Biochemist: How does the starting design, a 94-residue minibinder, sit on the phage terminase small subunit from Ruminococcus?

Target: MAKTKKNLSELRKAVDSCEPAKRELGIKLLDQLEYMEDLLSEYQKKIKAEGAIIEATNGNGFTVKTEHPASKAYAALIGKYNAMAKTVEDIILDSLQKSEGDELLEFLGGAKR

Starting binder: MSFLRRLLRIARKAFFKRVETYLPPDAGDPEEVFERIFSSAMKPFQPEEEEPKDPIEALRHGIKVRILYRSLQRLDRRVRREIRRRRRRARRRR

A model of the two together, with the target as the first chain:
Amino acid sequence: MAKTKKNLSELRKAVDSCEPAKRELGIKLLDQLEYMEDLLSEYQKKIKAEGAIIEATNGNGFTVKTEHPASKAYAALIGKYNAMAKTVEDIILDSLQKSEGDELLEFLGGAKR
Amino acid sequence: MSFLRRLLRIARKAFFKRVETYLPPDAGDPEEVFERIFSSAMKPFQPEEEEPKDPIEALRHGIKVRILYRSLQRLDRRVRREIRRRRRRARRRR
């Protein structure tokens, strides 16, 4: 794709603040998530244009209603997307925890009477 | 107002009330202190003004929502632990 999507740009900023090894992994995972979003978009377009229930001719020549093949692929890809997203969430949360905990605790300590 | 923005607003109010309750009166303005801590904790996540319009945008938005929610849970647990530690310490010095 020619341009970075806005929604992921905030996640990329968060990953850029991580430790080098986690940063490299996070960047690769975000690139993969963007690729998966493109695939999801393609499946979504097909389903929208053709409908979630399509007609197919069986071996007897009769028309039956069946689920669009892209519908199953779409649902499966969402599952994989969410699983990969969880790793990105863990990377970002680990970085945030190291930074934020010390600041809060020092402040509460300084507030001791 | 987007769901993320609403969630942030509710969470900010709840956390501020907790800090106000447990911050000693002579430690400064609770609102200024809370804003400094909360902004640092949530710095990577700026709320969007719009609700997601399609399922893929909603999926992406959900990542941010879950990170925010989990960050607030972790922060709340750490604050509670530290307050308990300080209260225990104070009892021993009496």
């Amino acid at each position: 794709m020619a341009k970075t999507k806005k929604n992921l740009s905030e996640l990329r900023k968060a990953v850029d603040s991580c430790e080098p090894a986690k940063r490299e992994l996070g960047i690769k995972l975000l690139d993969q998530l963007e690729y998966m979003e493109d695939l999801l978009s393609e499946y979504q377009k097909k389903i929208k244009a053709e409908g979630a229930i399509i007609e197919a001719t069986n071996g007897n020549g009769f028309t039956v209603k069946t689920e669009h093949p892209a519908s199953k692929a779409y649902a499966a890809l969402i599952g994989k997307y969410n699983a990969m997203a969880k790793t990105v969430e863990d990377i970002i949360l680990d970085s945030l925890q190291k930074s934020e905990g010390d600041e809060l605790l020092e402040f509460l300590g300084g507030a001791k009477r | 107002m987007s769901f993320l923005r609403r969630l942030l607003r509710i969470a900010r109010k709840a956390f501020f009330k907790r800090v106000e309750t447990y911050l000693p009166p002579d430690a400064g303005d609770p609102e200024e202190v809370f804003e400094r801590i909360f902004s640092s904790a949530m710095k990577p996540f700026q709320p969007e003004e719009e609700e997601p319009k399609d399922p893929i945008e909603a999926l992406r938005h959900g990542i941010k929502v879950r990170i925010l929610y989990r960050s607030l849970q972790r922060l709340d647990r750490r604050v509670r632990r530290e307050i308990r530690r300080r209260r225990r310490r104070a009892r021993r010095r009496r």

Structural biologist: The structures and outcomes here come from a model, so they are plausible predictions that remain unmeasured. The binder's third helix makes most of the interface. Its I56, L59, I63 and I67 lie against the target's helices, while its R60, K64, R66 and R70 form salt bridges with acidic target residues. The second helix runs from target F107 toward target A14 and L96.

Biochemist: What happens with the swap R60K in the binder's third helix?

Structural biologist: It is predicted to be damaging. The arginine rests against target N7 and L8 and pairs with target E37. Lysine keeps the charge but lacks the broad guanidinium group, which may matter, though the mutant's placement is too uncertain to tell. The starting design remains the parent, the best so far.

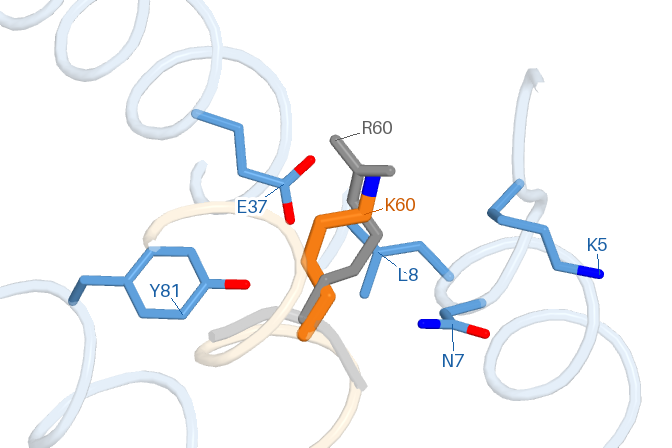
R60K, with the old side chain in gray, the new one in orange, and target K5, N7, L8, E37 and Y81 in blue. Only one of the repeated predictions is pictured each time, with dashes for its possible hydrogen bonds; only those that persist from model to model count as bonds in the text.

Biochemist: And E82D, farther along that helix?

Structural biologist: The model predicts it is tolerated, with no gain, so the parent stays. Glutamate lies against target L105 and L108, whereas the shorter aspartate has no consistent partner. Those contacts apparently contribute little.

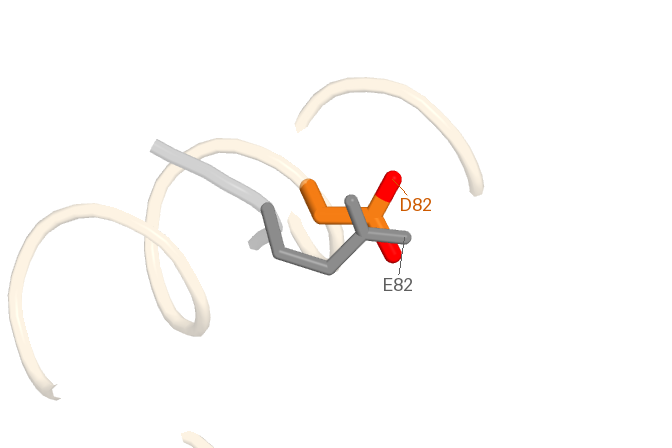
E82D, with the old binder overlaid on the new pose and no target residue near enough to draw.

Biochemist: What about the same shortening in E57D?

Structural biologist: It is expected to make little difference and isn't kept. This third-helix glutamate only grazes target N7, so probably little is lost when aspartate lets go.

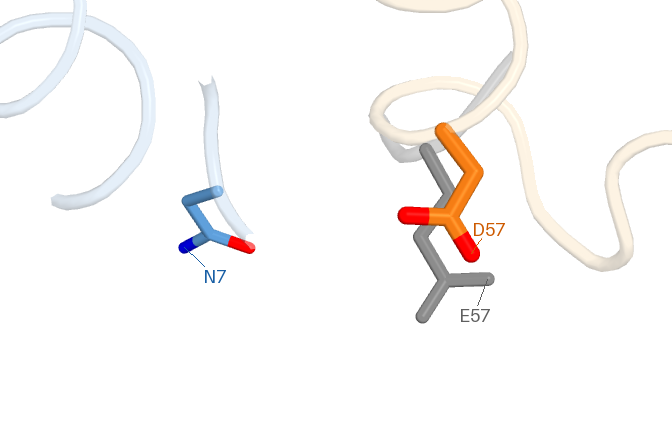
E57D beside target N7.

Biochemist: How does P44L fare, at the end of the second helix?

Structural biologist: It is expected to help greatly, and this mutant becomes the parent. Proline contacts target A14 and L96, while leucine settles against target L11. Farther away, binder F15, V19 and P30 gain contact with target F107, although binder S40 loses its hydrogen bond to target E103. A larger hydrophobic side chain, free of proline's backbone restriction, may let the whole binder seat better.

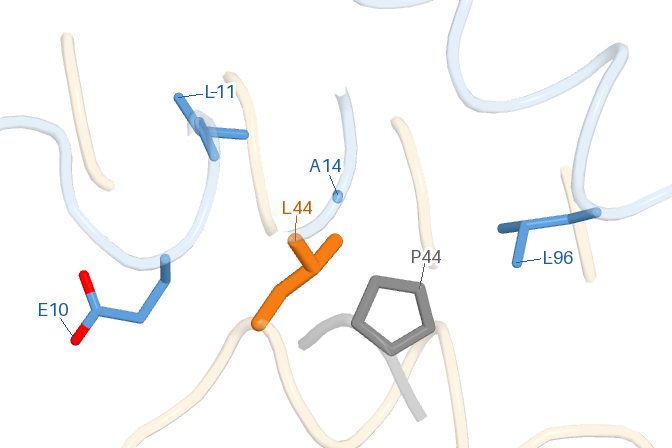
P44L among target E10, L11, A14 and L96.

Biochemist: What about R36V with S40F, in the same helix?

Structural biologist: That mutant is less likely to bind, by the model, and is dropped. Binder R36 has a salt bridge to target E103, while valine merely brushes target F107. The new phenylalanine meets target E100, but binder F15, V19 and L23 come away from target F107. Either loss could matter, and I can't separate the swaps.

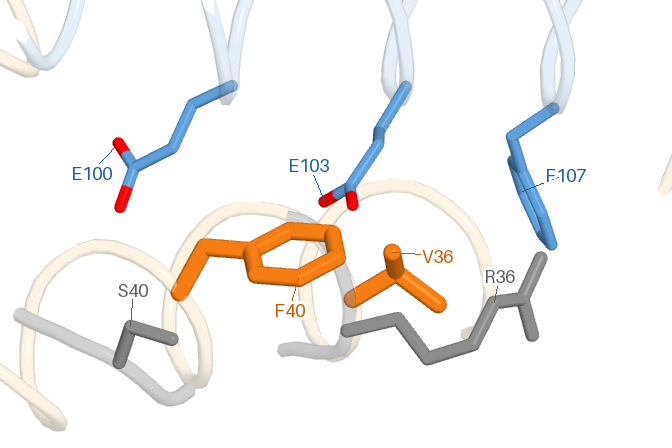
S40F and R36V near target E100, E103 and F107, with the old binder overlaid on the new pose.

Biochemist: And K64L in the third helix?

Structural biologist: It is expected to hurt, so lysine stays. Leucine keeps the contact with target L11 and adds target N7, but binder L44 loses its hold on that L11, and binder F15 and P30 leave target F107. Lysine may suit this spot because it offers both a hydrocarbon stem and a positive tip near target E10.

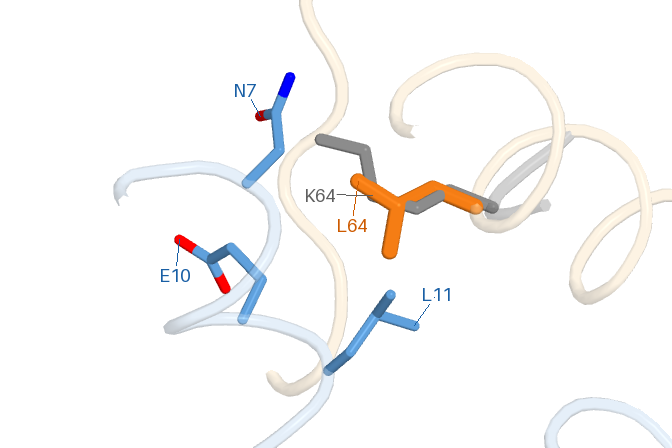
K64L with target N7, E10 and L11.

Biochemist: What does R36K do?

Structural biologist: It is predicted to be tolerated, and the parent is unchanged. Lysine still leans on target E103, without arginine's salt bridge, which suggests that this particular bridge is dispensable.

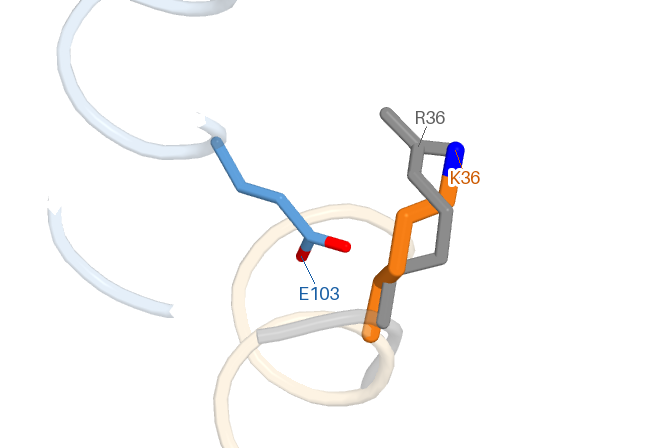
R36K beside target E103.

Biochemist: How about two histidines, I37H and K64H?

Structural biologist: Together they are predicted to be damaging, and neither is kept. Binder I37, in the second helix, lies against target E100, E103 and L104; histidine retains only E100, hydrogen bonding to it. Binder H64 keeps target L11 and bonds to the backbone of target N7. Meanwhile binder F15, V19 and P30 lose target F107, so the new polar contacts seem not to repay the lost hydrophobic ones.

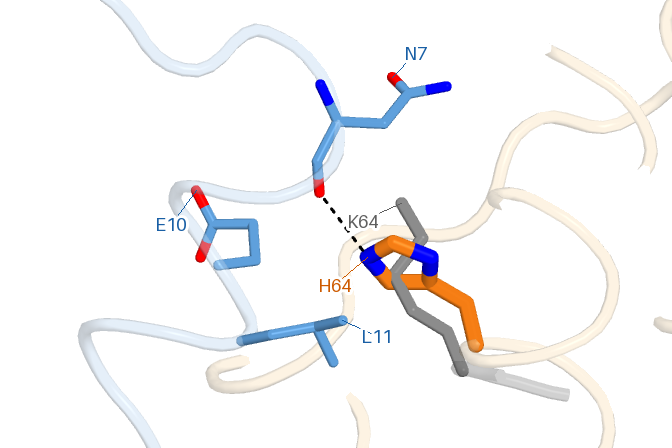
K64H with target N7, E10 and L11.

Biochemist: And D54S with S71T?

Structural biologist: The pair is expected to hurt, so the parent stands. In the loop before the third helix, binder D54 has only a faint contact with target Q44, which serine lacks. Within that helix, binder S71 hydrogen bonds to target E100, while threonine just skims target L93, L96 and E100. The lost bond is a plausible cause, though neither swap is tested alone.

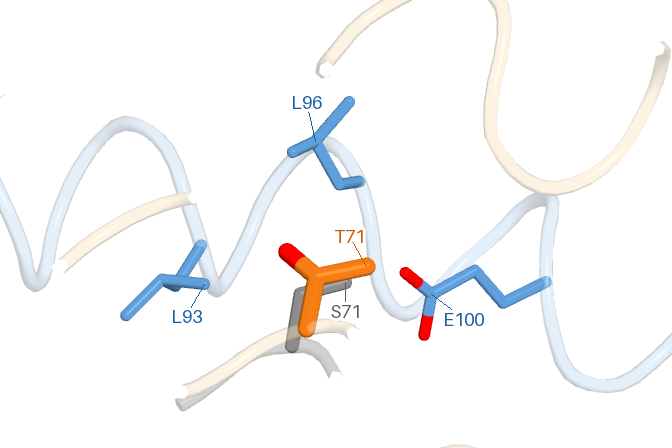
S71T near target L93, L96 and E100.

Biochemist: What comes of F38Q with S40K, in the second helix?

Structural biologist: This combination is predicted to be advantageous and becomes the parent. Where serine only grazes target L96, lysine hydrogen bonds to target S99 and forms a salt bridge with target E103. Glutamine gives up phenylalanine's marginal contact with target E100. A long, positive side chain plausibly suits this acidic stretch, but the gain belongs to the pair.

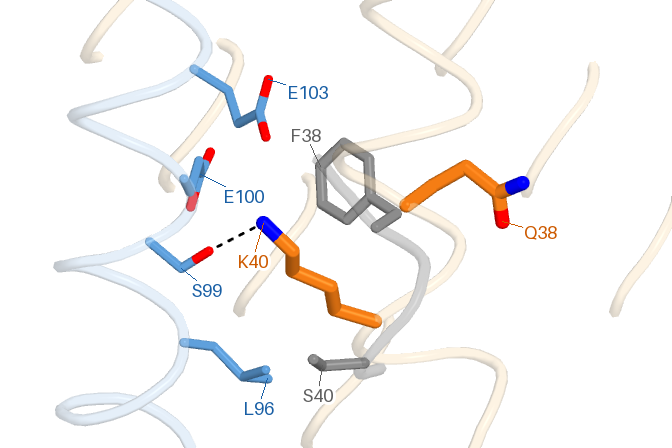
S40K and F38Q with target L96, S99, E100 and E103.

Biochemist: What about D26E, in the loop between the first two helices?

Structural biologist: The prediction is neutral, and aspartate stays. It lightly touches target G110 and K112, and glutamate just as lightly touches target G109. Neither seems to anchor the loop.

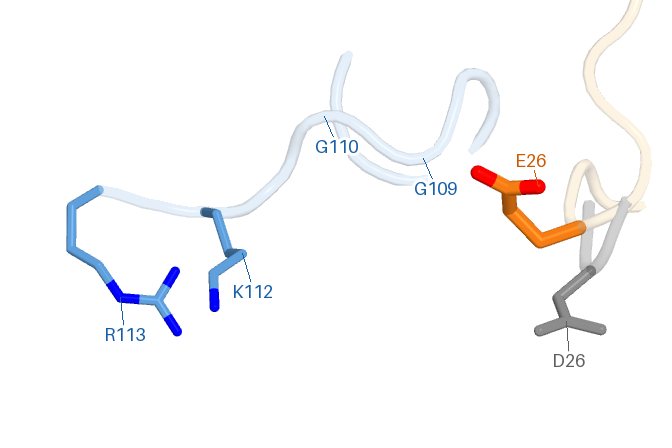
D26E near target G109, G110, K112 and R113.

Biochemist: And D26E together with P24K?

Structural biologist: By the model, this mutant is far less likely to bind, and it is discarded. Binder P24 nestles against target L108 and G110, while lysine finds no lasting partner. Binder V19, L23 and P30 also lose target F107. Since D26E alone is tolerated, P24K is the likely cause, perhaps because proline holds the loop in shape around that aromatic ring.

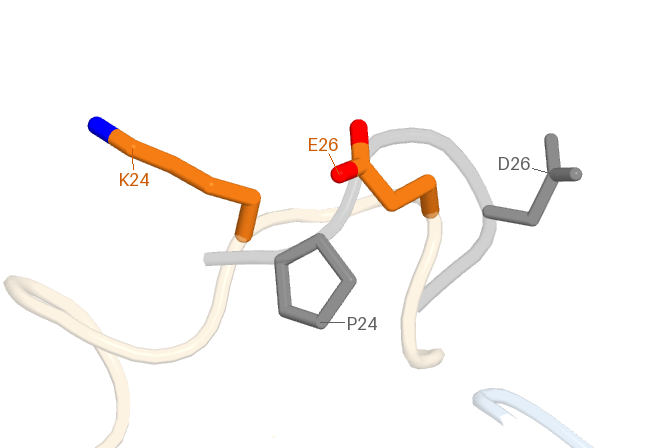
D26E and P24K, with the old binder overlaid on the new pose and no target residue near enough to draw.

Biochemist: How do I37W and R60V fare together?

Structural biologist: They are expected to hurt and aren't carried forward. Tryptophan keeps target E100 but loses target E103. Valine still meets target N7 and L8, but cannot replace arginine's salt bridge to target E37. That fits a need for arginine, although tryptophan's bulk could also contribute.

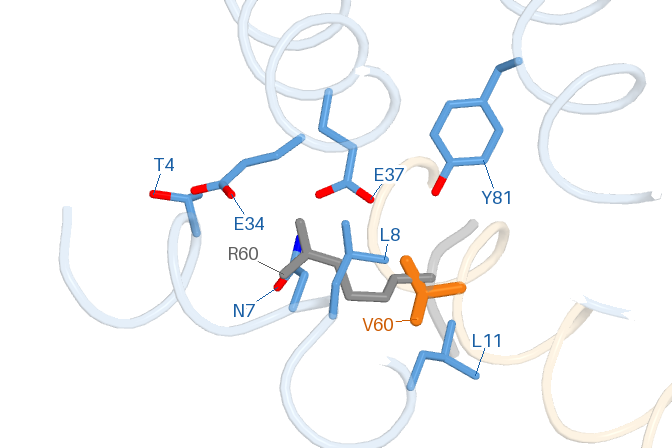
R60V with nearby target residues, including N7, L8, E37 and Y81.

Biochemist: What about L75R in the third helix?

Structural biologist: The swap is predicted to be damaging, so leucine remains. Both side chains contact target E100, and arginine adds a salt bridge to it. However, binder V19, L23 and P30 part from target F107. I infer that accommodating arginine disturbs packing worth more than the new charge pair.

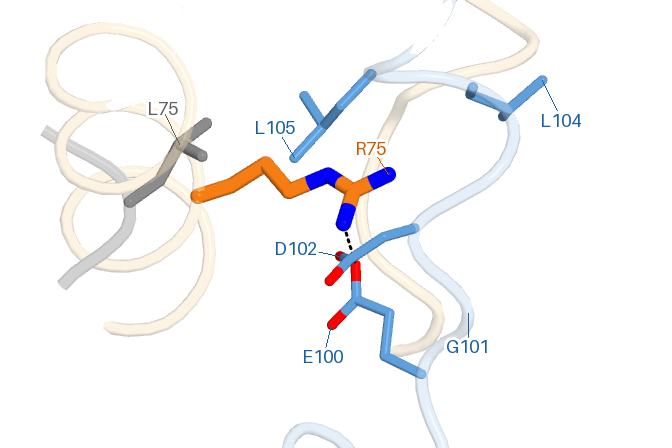
L75R among target E100, G101, D102, L104 and L105.

Biochemist: And A27Y, back in the first loop?

Structural biologist: It makes binding less likely, by the model, and alanine stays. Tyrosine keeps alanine's contact with target F107 and adds target A111, but binder L23 shifts from target F107 to target L108. The large ring may crowd its neighbours.

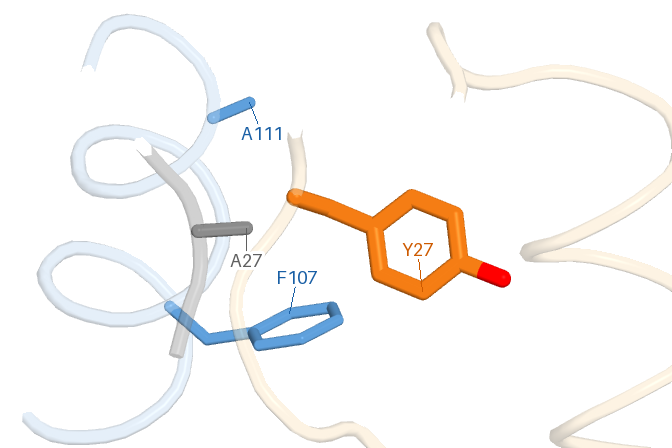
A27Y beside target F107 and A111.

Biochemist: What happens with F15Y, in the first helix, plus R60M?

Structural biologist: They are expected to hurt, leaving the parent in place. Tyrosine, like phenylalanine in this parent, only brushes target F107. Methionine fits against target N7, L8, L11 and E37, yet has no charge for the salt bridge. Filling the space may therefore be insufficient, though the tyrosine could share the blame.

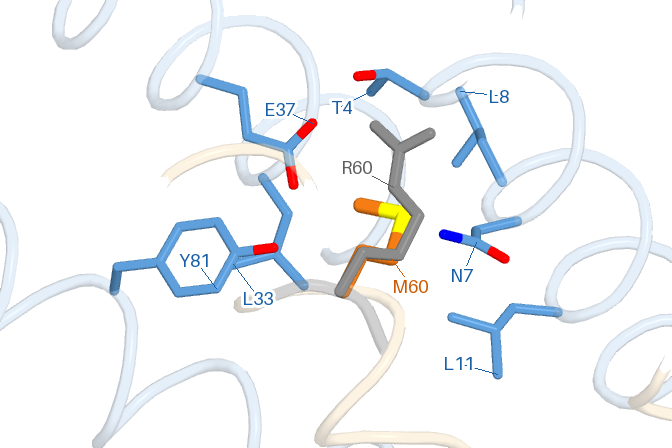
R60M with nearby target residues, including N7, L8, L11 and E37.

Biochemist: How about V33A with R85E?

Structural biologist: The pair is predicted to be advantageous, and both swaps are kept. In the second helix, alanine retains valine's contact with target F107. Binder G28 gains a backbone-to-backbone hydrogen bond with that residue, binder F15 settles against it, and binder I37 meets target L104, although binder I67 loses target L93. Binder position 85, in the third helix, has no regular partner either way. The smaller alanine may allow a closer fit, but an indirect effect of the charge reversal is also possible.

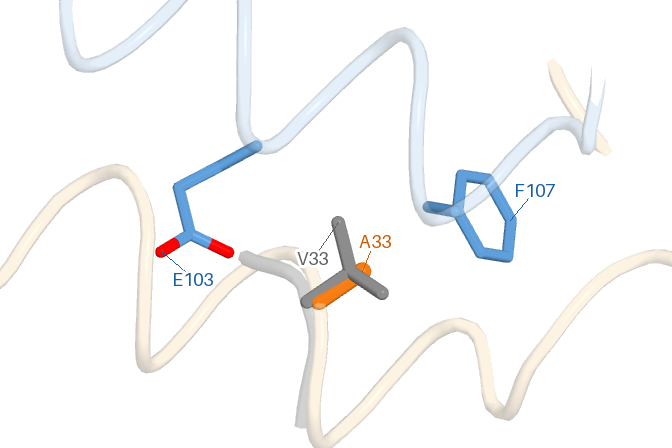
V33A near target E103 and F107.

Biochemist: Which design comes out best overall?

Structural biologist: That mutant, carrying V33A, F38Q, S40K, P44L and R85E. By the model, it is far more likely to bind than the starting design, and its interface is confidently predicted.

Final binder: MSFLRRLLRIARKAFFKRVETYLPPDAGDPEEAFERIQSKAMKLFQPEEEEPKDPIEALRHGIKVRILYRSLQRLDRRVRREIRERRRRARRRR

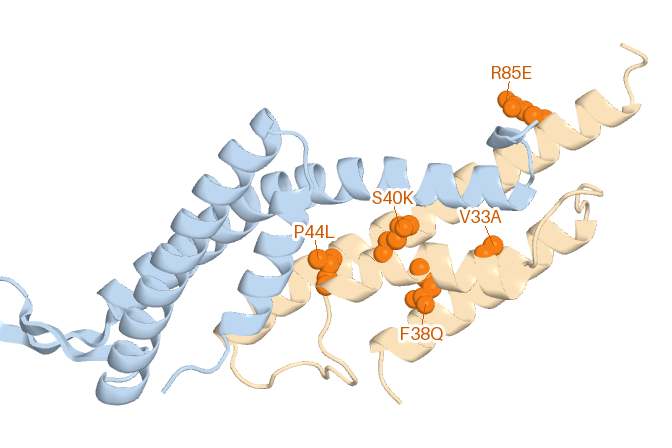
The whole final complex, with the target in pale blue, the binder in pale orange and the side chains that differ from the start as orange spheres.

Biochemist: So what does this target want from a binder?

Structural biologist: The predictions favor a hydrophobic cradle around target F107, built from binder F15, V19, L23, A27, P30 and A33, with binder P24 against target L108. They favor leucine over proline at binder position 44, possibly for its effect on overall seating, since it isn't a main contact in the final complex. Binder I37, I56, L59, I63 and I67 supply further nonpolar packing, though the last four are never varied.

Around that packing, the predictions favor long, positive side chains facing the target's acids: binder R36 and K40 at target E103, binder R60 at target E37, and binder K64 at target E10. Binder R66, R70 and R74, also unvaried, cover target E89, D90 and D94, and binder S71 offers a small hydrogen bond partner to target E100.

They argue against replacing binder R60, even with lysine, and against lysine at binder position 24, tyrosine at 27, leucine at 64 or arginine at 75. Above all, a new local contact is generally not expected to help when it comes with a loosened cradle around target F107.